Antibody recognition of a RelE/StbE family toxin

A tryptophan on a strand, with a phenylalanine and two histidines in nearby loops, marked the site studied here. The target was a type II toxin-antitoxin mRNA interferase toxin of the RelE/StbE family, from the Parcubacteria group, and the binder was an antibody Fv. All structures and changes in binding were computed, not measured.

Target sequence: MRFRTHPVFDKEYAKLRAGEKMRFKIRRELFLKEPFHPLLHTHPLQGKYDGYWSINVGGNLRALYKYETSDSIVFSKIGTHHELFGS

Starting antibody: VH: QVQLVESGPEMRKPGESLKISCKTSGYTNRNKWIAWVRQLPGKGLQWMGIIYPEPSITRYHPSVQGHVTMSTDSSLTTAYLQWSSLKASDTGIYYCARDDREDSPELGFGSWGQGTLVTVSS VL: DIQLTQSPDSLAVSLGERATINCKSSQSLLYPDDGKYGLAWYQHKSGQPPKLLFFWNEPPNSGVSDRFSGSGSGTDFTLTIDNLQAEDVALYYCQHSYNMRANFGQGTKLEIK

Predicted structure:
């Protein structure tokens, strides 16, 4: 599994605390090896985020991604559940 | 209500190829997992594999890895299960199933095809 | 790969009584973030496709009697059928969905005594 990041993700990621950044890196490594591991809560999204997928980064923090191919993805957004899915 | 309609019964000899189909009536399978589940004579249900049509993400049970291929059509309405070389031990009933669970990573197959009887004998 | 073992392999229960079917997984089926277990129960009658009953301990799906219920946690799960009816004669399966691999238990045959 290959990955890259979208500029929007990079901006949102830069705002995270050091502990949150470390937790994302750990969850990213798990995702690259076992993308459907239950800890990640990986699932496709609908509606506003149709074509995106979500993984849990711990607590209420989520990372959203899209597939470019079946073996390559783009991390597209990162934020709390409220920031991503709020009213 | 989502309906899955499978192709009809098949009779083949060992070594022959076969492709069976599972069409979702009135819906696409974009954003849905499709599974293939078989029942061999005198056996229980066996999960064979699962496909997410777009992107094409597959998982195969080890017992059929390299023996069968799952695919979908470009309109994402029909899933296929294909053998390049059938064995007599492939005789059985083949079901397709669609995961309709949308708010969690847990899978559960709420929509099933009627089953395709595949008979492989000399 | 996670193995599911059902017990018993078959049972016979009198009409109106309770049937209990157990399913044991080789590993925990927990999804930690939502506290749910990735396990489902199916009914399979001869000549019909399998029918999803419910997930884990959730209420039965539409078109499934409330006589069917589930319980359990960790690696041990139970299907309970109260007030057994003749139409409940079938094979019953548990199924997990860990890592998008959807293995079934070996099945349990339920008959009327």
């Amino acid at each position: 599994m290959r990955f890259r990041t979208h500029p929007v993700f990079d901006k949102e990621y830069a705002k995270l605390r050091a502990g949150e950044k470390m937790r994302f890196k750990i969850r990213r490594e798990l995702f690259l090896k076992e993308p459907f591991h239950p800890l990640l809560h990986t699932h496709p999204l609908q509606g506003k985020y149709d074509g995106y997928w979500s993984i849990n980064v711990g607590g209420n923090l989520r990372a959203l991604y899209k597939y470019e191919t079946s073996d390559s993805i783009v991390f597209s957004k990162i934020g709390t559940h409220h920031e991503l899915f709020g009213s | 209500q989502v309906q899955l309609v499978e192709s009809g019964p098949e009779m083949r000899k060992p070594g022959e190829s076969l492709k069976i189909s599972c069409k979702t009536s009135g819906y696409t399978n974009r954003n849905k997992w499709i599974a293939w589940v078989r029942q061999l004579p005198g056996k229980g249900l066996q999960w064979m594999g699962i496909i997410y049509p777009e992107p094409s993400i597959t998982r195969y049970h080890p017992s059929v890895q390299g023996h069968v291929t799952m695919s979908t059509d470009s309109s994402l309405t029909t899933a296929y299960l294909q053998w390049s070389s059938l064995k007599a031990s492939d005789t059985g009933i083949y079901y397709c199933a669609r995961d309709d669970r949308e708010d969690s990573p847990e899978l559960g197959f709420g929509s099933w095809g009627q089953g395709t009887l595949v008979t492989v004998s000399s | 790969d996670i193995q599911l073992t059902q017990s018993p392999d078959s049972l016979a229960v009198s009409l109106g009584e309770r049937a209990t079917i157990n399913c044991k997984s080789s590993q925990s089926l927990l999804y930690p973030d939502d506290g749910k277990y990735g396990l489902a129960w199916y009914q399979h009658k001869s000549g019909q496709p399998p029918k999803l009953l419910f997930f884990w301990n959730e209420p039965p799906n539409s078109g499934v009697s409330d006589r069917f219920s589930g319980s359990g946690s960790g690696t041990d799960f139970t299907l309970t059928i109260d007030n057994l009816q003749a139409e409940d004669v079938a094979l019953y399966y548990c199924q997990h969905s860990y890592n998008m691999r959807a293995n079934f238990g070996q099945g349990t045959k339920l008959e009327i005594k």

Numbering is sequential along each chain, and antibody residues are marked VH or VL. At the start, VH CDR-H1 and CDR-H2 covered target F36, P44, W53 and Y67 and made polar bonds to target D50. CDR-H3 met target H41 and Q46, while VL reached target F36, P38, H41 and N56. This design was the first running best.

The VH P105R variant was predicted to bind more avidly than the running best. Proline had only rested against target H41. Arginine touched both H41 and H43 and added a backbone hydrogen bond to H41, possibly helped by the removal of proline's constraining ring. Nearby, VH S104 settled against target P44 and VH E106 bonded to H41, although VL D33 lost its hydrogen bond to target N56. The mutation was kept.

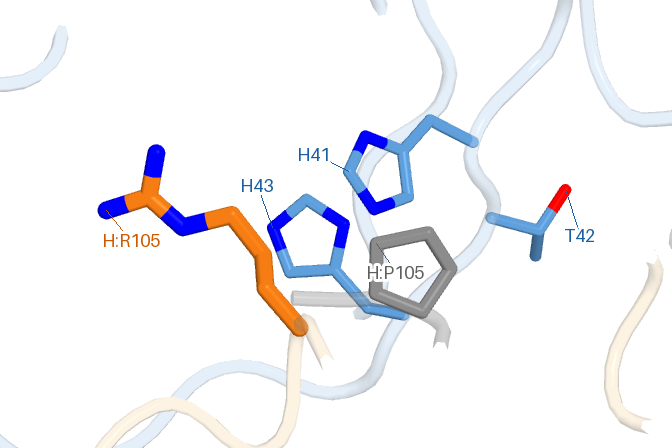
VH P105R beside target H41, T42 and H43, with the old side chain gray, the new one orange and target residues blue. These views use one predicted model apiece and draw its polar contacts as dashes; the text goes by what most predictions agree on, which may be fewer bonds.

The VH I57L variant's computed affinity was roughly maintained. Isoleucine in CDR-H2 had lain against target F36, W53 and Y67. Leucine kept the last two and exchanged F36 for S70, suggesting that this aromatic patch accepted either aliphatic shape. Isoleucine stayed.

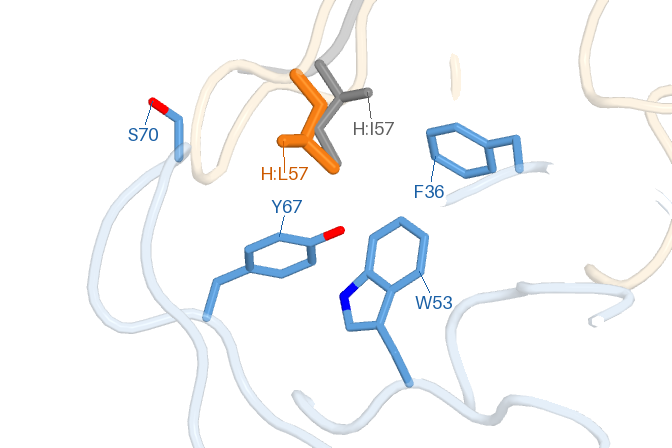
VH I57L with target F36, W53, Y67 and S70.

With VL D33H, predicted binding went down sharply. The CDR-L1 aspartate had formed a salt bridge with target R27, touched N56 and G58, and bonded to the G59 backbone. Histidine kept that last bond and reached target R62, but the salt bridge disappeared, as did the backbone bond from VH R105 to target H41. An acid probably suited these basic surroundings better.

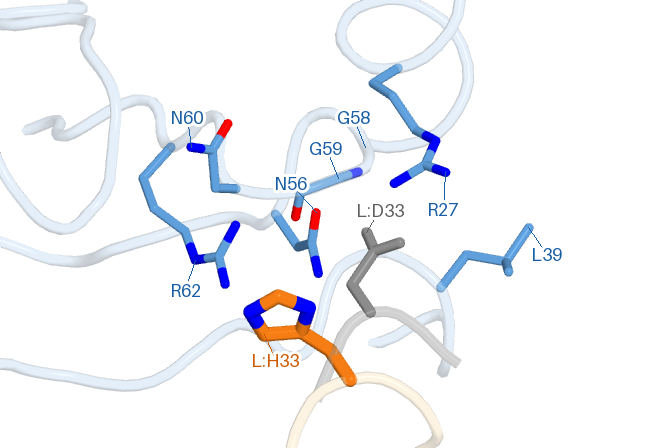
VL D33H with target R27, N56, G58, G59 and R62.

Grafting VH D103Y onto the running best greatly loosened its modelled grip. The aspartate had made no steady target contact, and tyrosine only grazed target P44 and L45. Meanwhile, its neighbours VH E102, S104 and R105 each lost a contact, so the bulky ring may have disturbed the shape of CDR-H3.

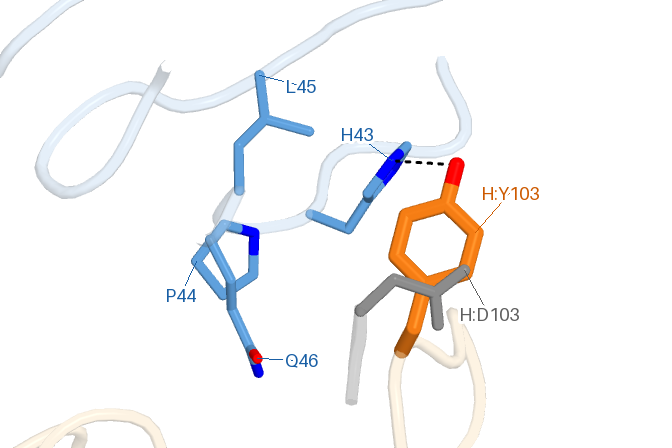
VH D103Y near target H43, P44, L45 and Q46.

Owing to VH S104E and VL Y98G together, the complex was predicted to weaken greatly. Serine had touched target P44, and tyrosine target P38. The variant could not be placed reliably on the target, so its contacts were unknown and neither mutation could be blamed alone.

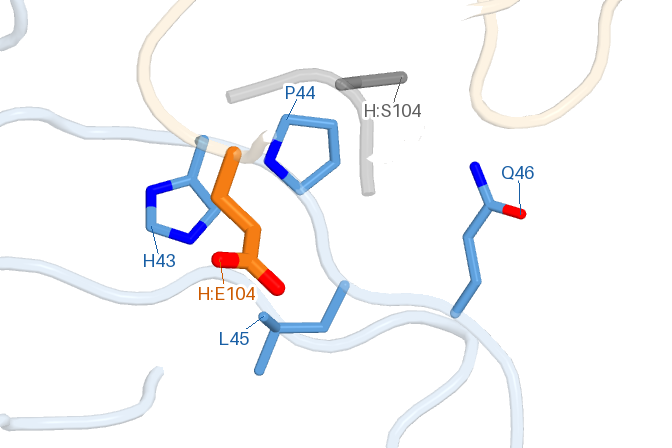
VH S104E near target H43, P44, L45 and Q46, with the variant laid onto the earlier design's pose.

In the VL D33L variant, predicted recognition was far poorer than in the running best. Leucine could replace neither the salt bridge to target R27 nor the bond to the G59 backbone, and merely brushed N56. VH R105 and E106 also lost their hydrogen bonds to target H41. A nonpolar side chain seemed ill suited to this polar spot.

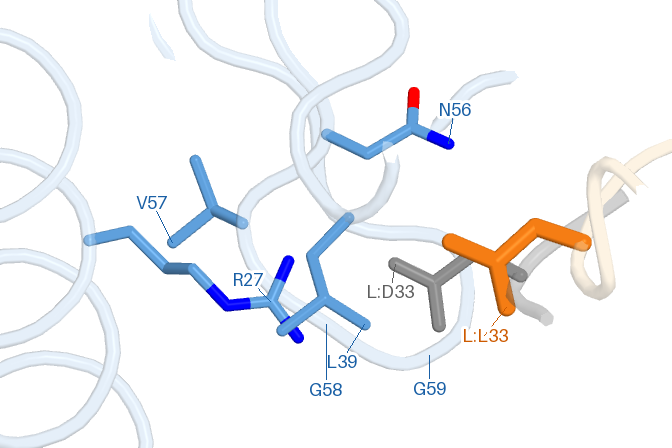
VL D33L with target R27, N56, G58 and G59.

The VH K32T variant was expected to bind much less avidly. Lysine had scarcely reached target Q46, and threonine made no steady contact, a difference too small to explain the result. Contacts from VH E102, S104 and R105 also vanished, hinting that the lysine supported CDR-H3 indirectly.

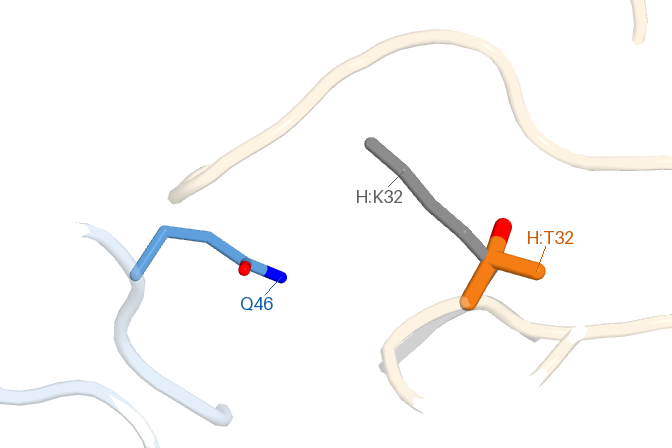
VH K32T near target Q46.

The VH R59K variant's computed affinity decreased steeply. Arginine had lain against target F36, whereas lysine found no steady partner, and VL Y31 also came away from target P38. Positive charge alone was apparently not enough to hold the phenyl ring.

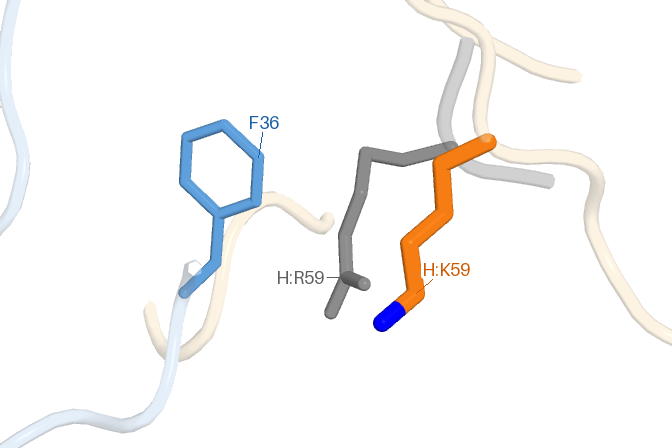
VH R59K beside target F36.

With VH W33V, predicted binding went down. The broad indole had spanned target F36 and W53. Valine touched only target P44, and the antibody shifted, gaining CDR-H1 contacts while losing some from CDR-H3. The small side chain was probably unable to cover both rings.

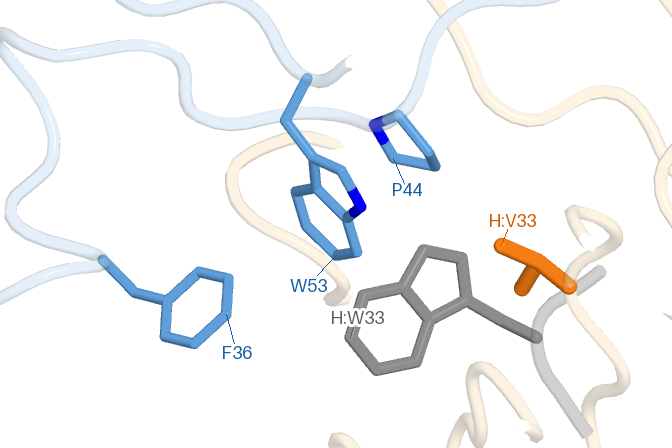
VH W33V with target F36, P44 and W53.

Grafting VH Y52W onto the running best improved its modelled grip. Tryptophan met target P44 and W53 just as tyrosine had, perhaps over a wider surface. VH S104 gained a hydrogen bond to the P44 backbone and contact with target Q46, and VH P55 reached target T69, while VH E102 lost its backbone bond to Q46. This variant became the running best.

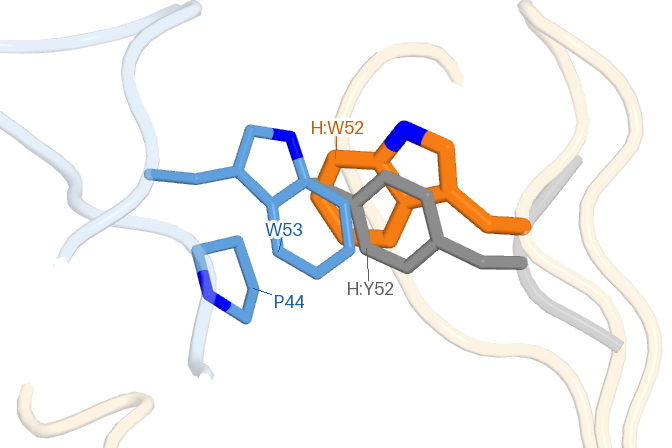
VH Y52W with target P44 and W53.

Owing to VH W52Y and VH E106Y together, the complex was predicted to strengthen. The restored tyrosine still met target P44 and W53. At VH 106, a ring lying against target H41 replaced the glutamate's hydrogen bond, and VL D33 left target R27 to bond with H41. Both mutations were carried forward. The result differed from the earlier VH P105R variant only by E106Y, which pointed to the new ring as the source of the gain, although tryptophan was never tested alongside it.

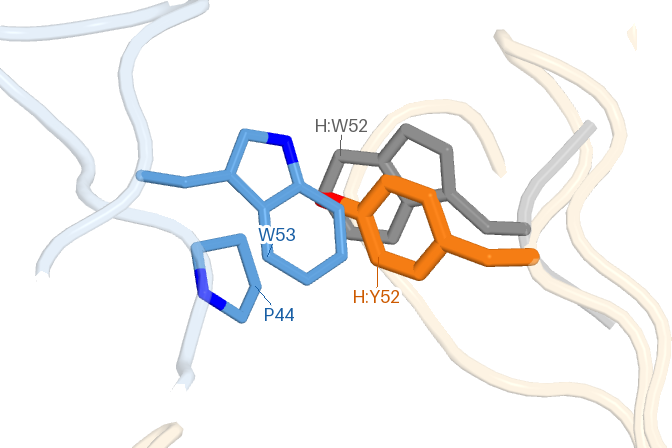
VH W52Y with target P44 and W53.

In the VH Y52E variant, predicted recognition was far poorer than in the running best. Tyrosine had covered target P44 and W53, but with glutamate no dependable binding arrangement emerged. Since both aromatic residues had served here, a charge was probably a poor match for this nonpolar surface.

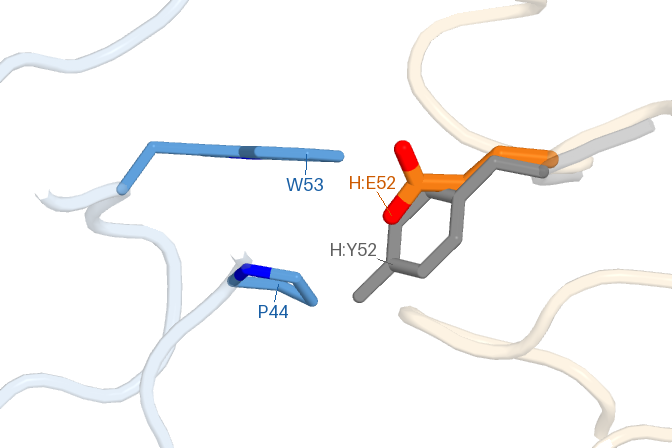
VH Y52E near target P44 and W53, with the variant laid onto the earlier design's pose.

The variant combining VH R30N and VH S104M was predicted to bind less avidly. Asparagine gave up the arginine's salt bridge to target D50. Methionine touched target P44 and Q46 but lacked the serine's hydrogen bond to the P44 backbone. Either polar loss, or both, could have been responsible.

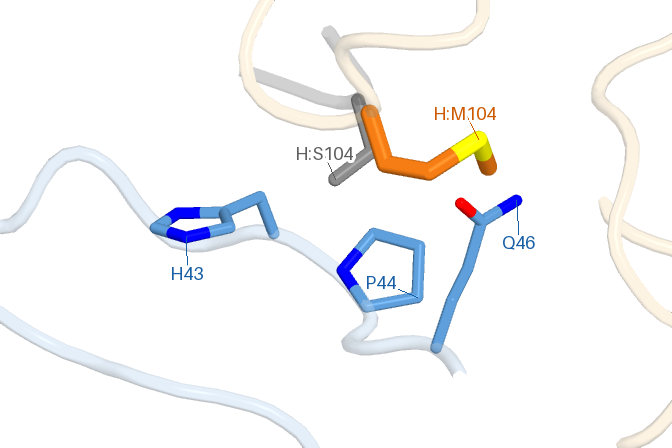
VH S104M with target H43, P44 and Q46.

The VH Y106V variant's computed affinity decreased markedly. Unlike tyrosine, valine made no steady contact with target H41. VH R105 lost H41 too, and VH W33 left target F36. Glutamate and tyrosine had each engaged the histidine, so valine may simply have been too short.

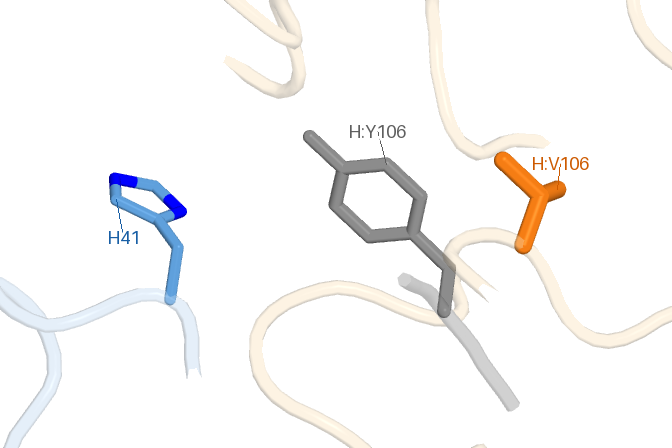
VH Y106V near target H41.

With VL D33L, now made on the newer running best, predicted binding went down sharply. Leucine still touched target H41 but could not hydrogen bond to it as aspartate had. Bonds from VH N31 to target D50 and VH S104 to target P44 also broke. The aspartate thus appeared to matter even after its partner had changed.

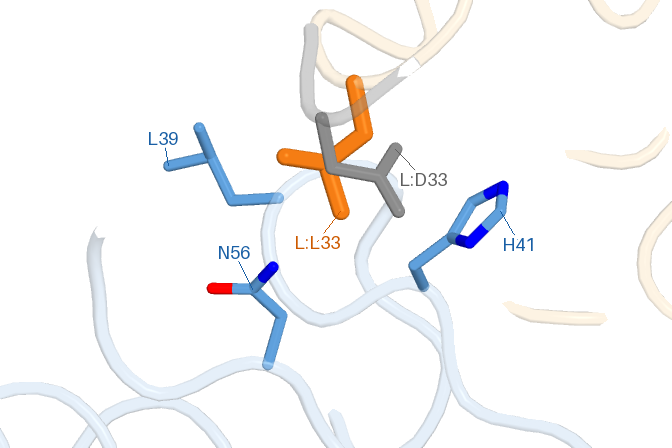
VL D33L with target L39, H41 and N56.

Grafting VL Y31L onto the running best loosened its modelled grip. The tyrosine had bridged target P38 and H41, while leucine held neither. VL P32 came against H41, but VH R105 lost it. The ring's reach and flat face probably helped seat this part of the target.

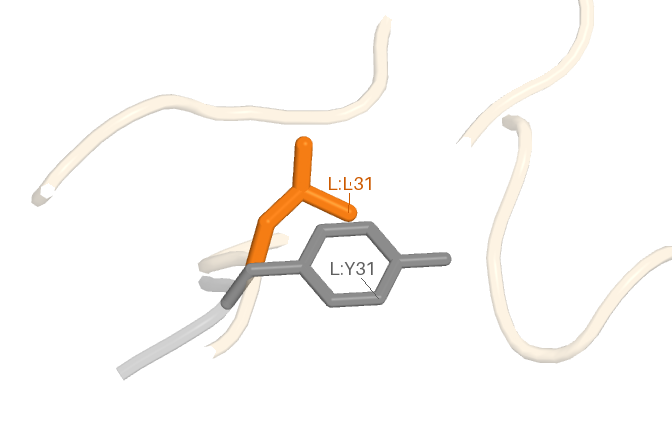
VL Y31L, with the old binder laid onto the new pose and no target residue close enough to be drawn.

With VH R59L, the complex was predicted to stay about as stable as before. Leucine lay against target F36 as arginine had. Taken with the lysine variant, this suggested that maintaining contact with the ring mattered more than charge. Arginine was retained.

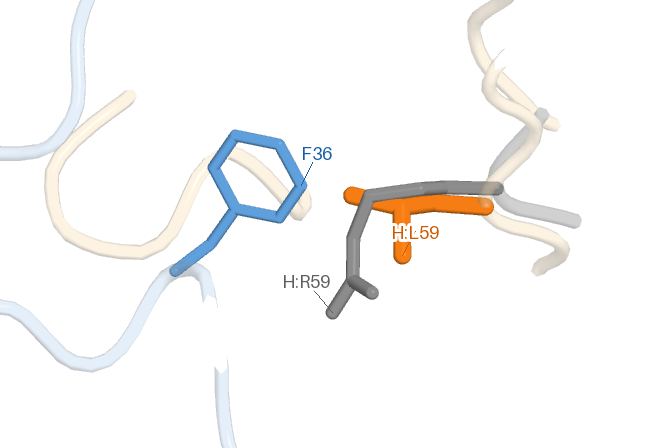
VH R59L beside target F36.

In the VL Y98N variant, predicted recognition was far poorer than in the running best. The CDR-L3 tyrosine had rested on target P38, and the smaller, polar asparagine made no steady contact. VH W33 also lost target F36, and VH R105 lost target H41. Aromatic rings pack well against proline, and this pairing may have steadied the wider interface.

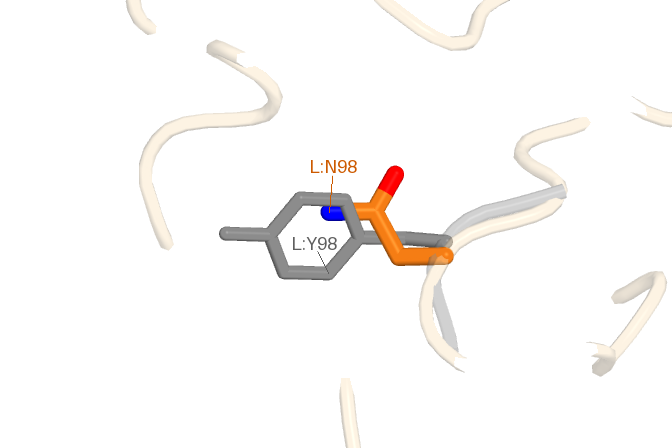
VL Y98N, with the old binder laid onto the new pose and no target residue close enough to be drawn.

The best design overall carried just VH P105R and VH E106Y, both in CDR-H3 and both contacting target H41. It was predicted to bind far better than the starting antibody, and its interface was modelled with confidence.

Final antibody: VH: QVQLVESGPEMRKPGESLKISCKTSGYTNRNKWIAWVRQLPGKGLQWMGIIYPEPSITRYHPSVQGHVTMSTDSSLTTAYLQWSSLKASDTGIYYCARDDREDSRYLGFGSWGQGTLVTVSS VL: DIQLTQSPDSLAVSLGERATINCKSSQSLLYPDDGKYGLAWYQHKSGQPPKLLFFWNEPPNSGVSDRFSGSGSGTDFTLTIDNLQAEDVALYYCQHSYNMRANFGQGTKLEIK

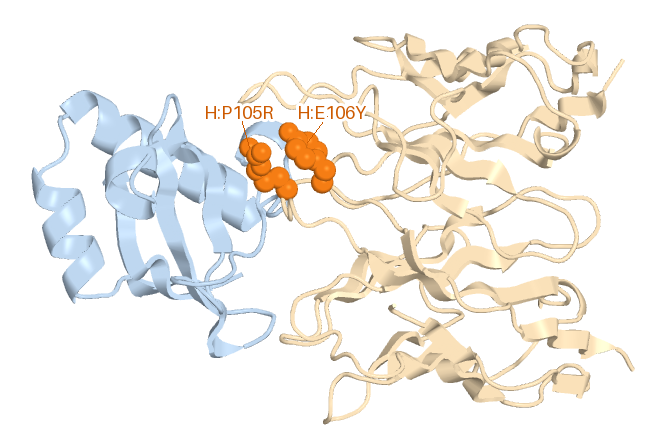
The final complex, with the target pale blue, the binder pale orange and the side chains that differ from the start as orange spheres.

For this target, the predictions favored enclosing H41 with a mixture of rings and hydrogen bonds: arginine at VH 105, tyrosine at VH 106 and VL 31, and aspartate at VL 33. They also favored broad aromatic cover, with tyrosine at VL 98 on target P38, tryptophan at VH 33 on target F36 and W53, and tyrosine or tryptophan at VH 52 on target P44 and W53. There was latitude for isoleucine or leucine at VH 57, and for arginine or leucine, though not lysine, at VH 59. The polar bonds from VH R30 to target D50 and from VH S104 to the target P44 backbone seemed worth keeping, although neither residue was changed alone. The predictions argued against shrinking the aromatic residues, placing an acid at VH 52, or replacing the acid at VL 33. They also called for caution at VH K32 and D103, where the substitutions tried were costly despite little or no direct contact with the target.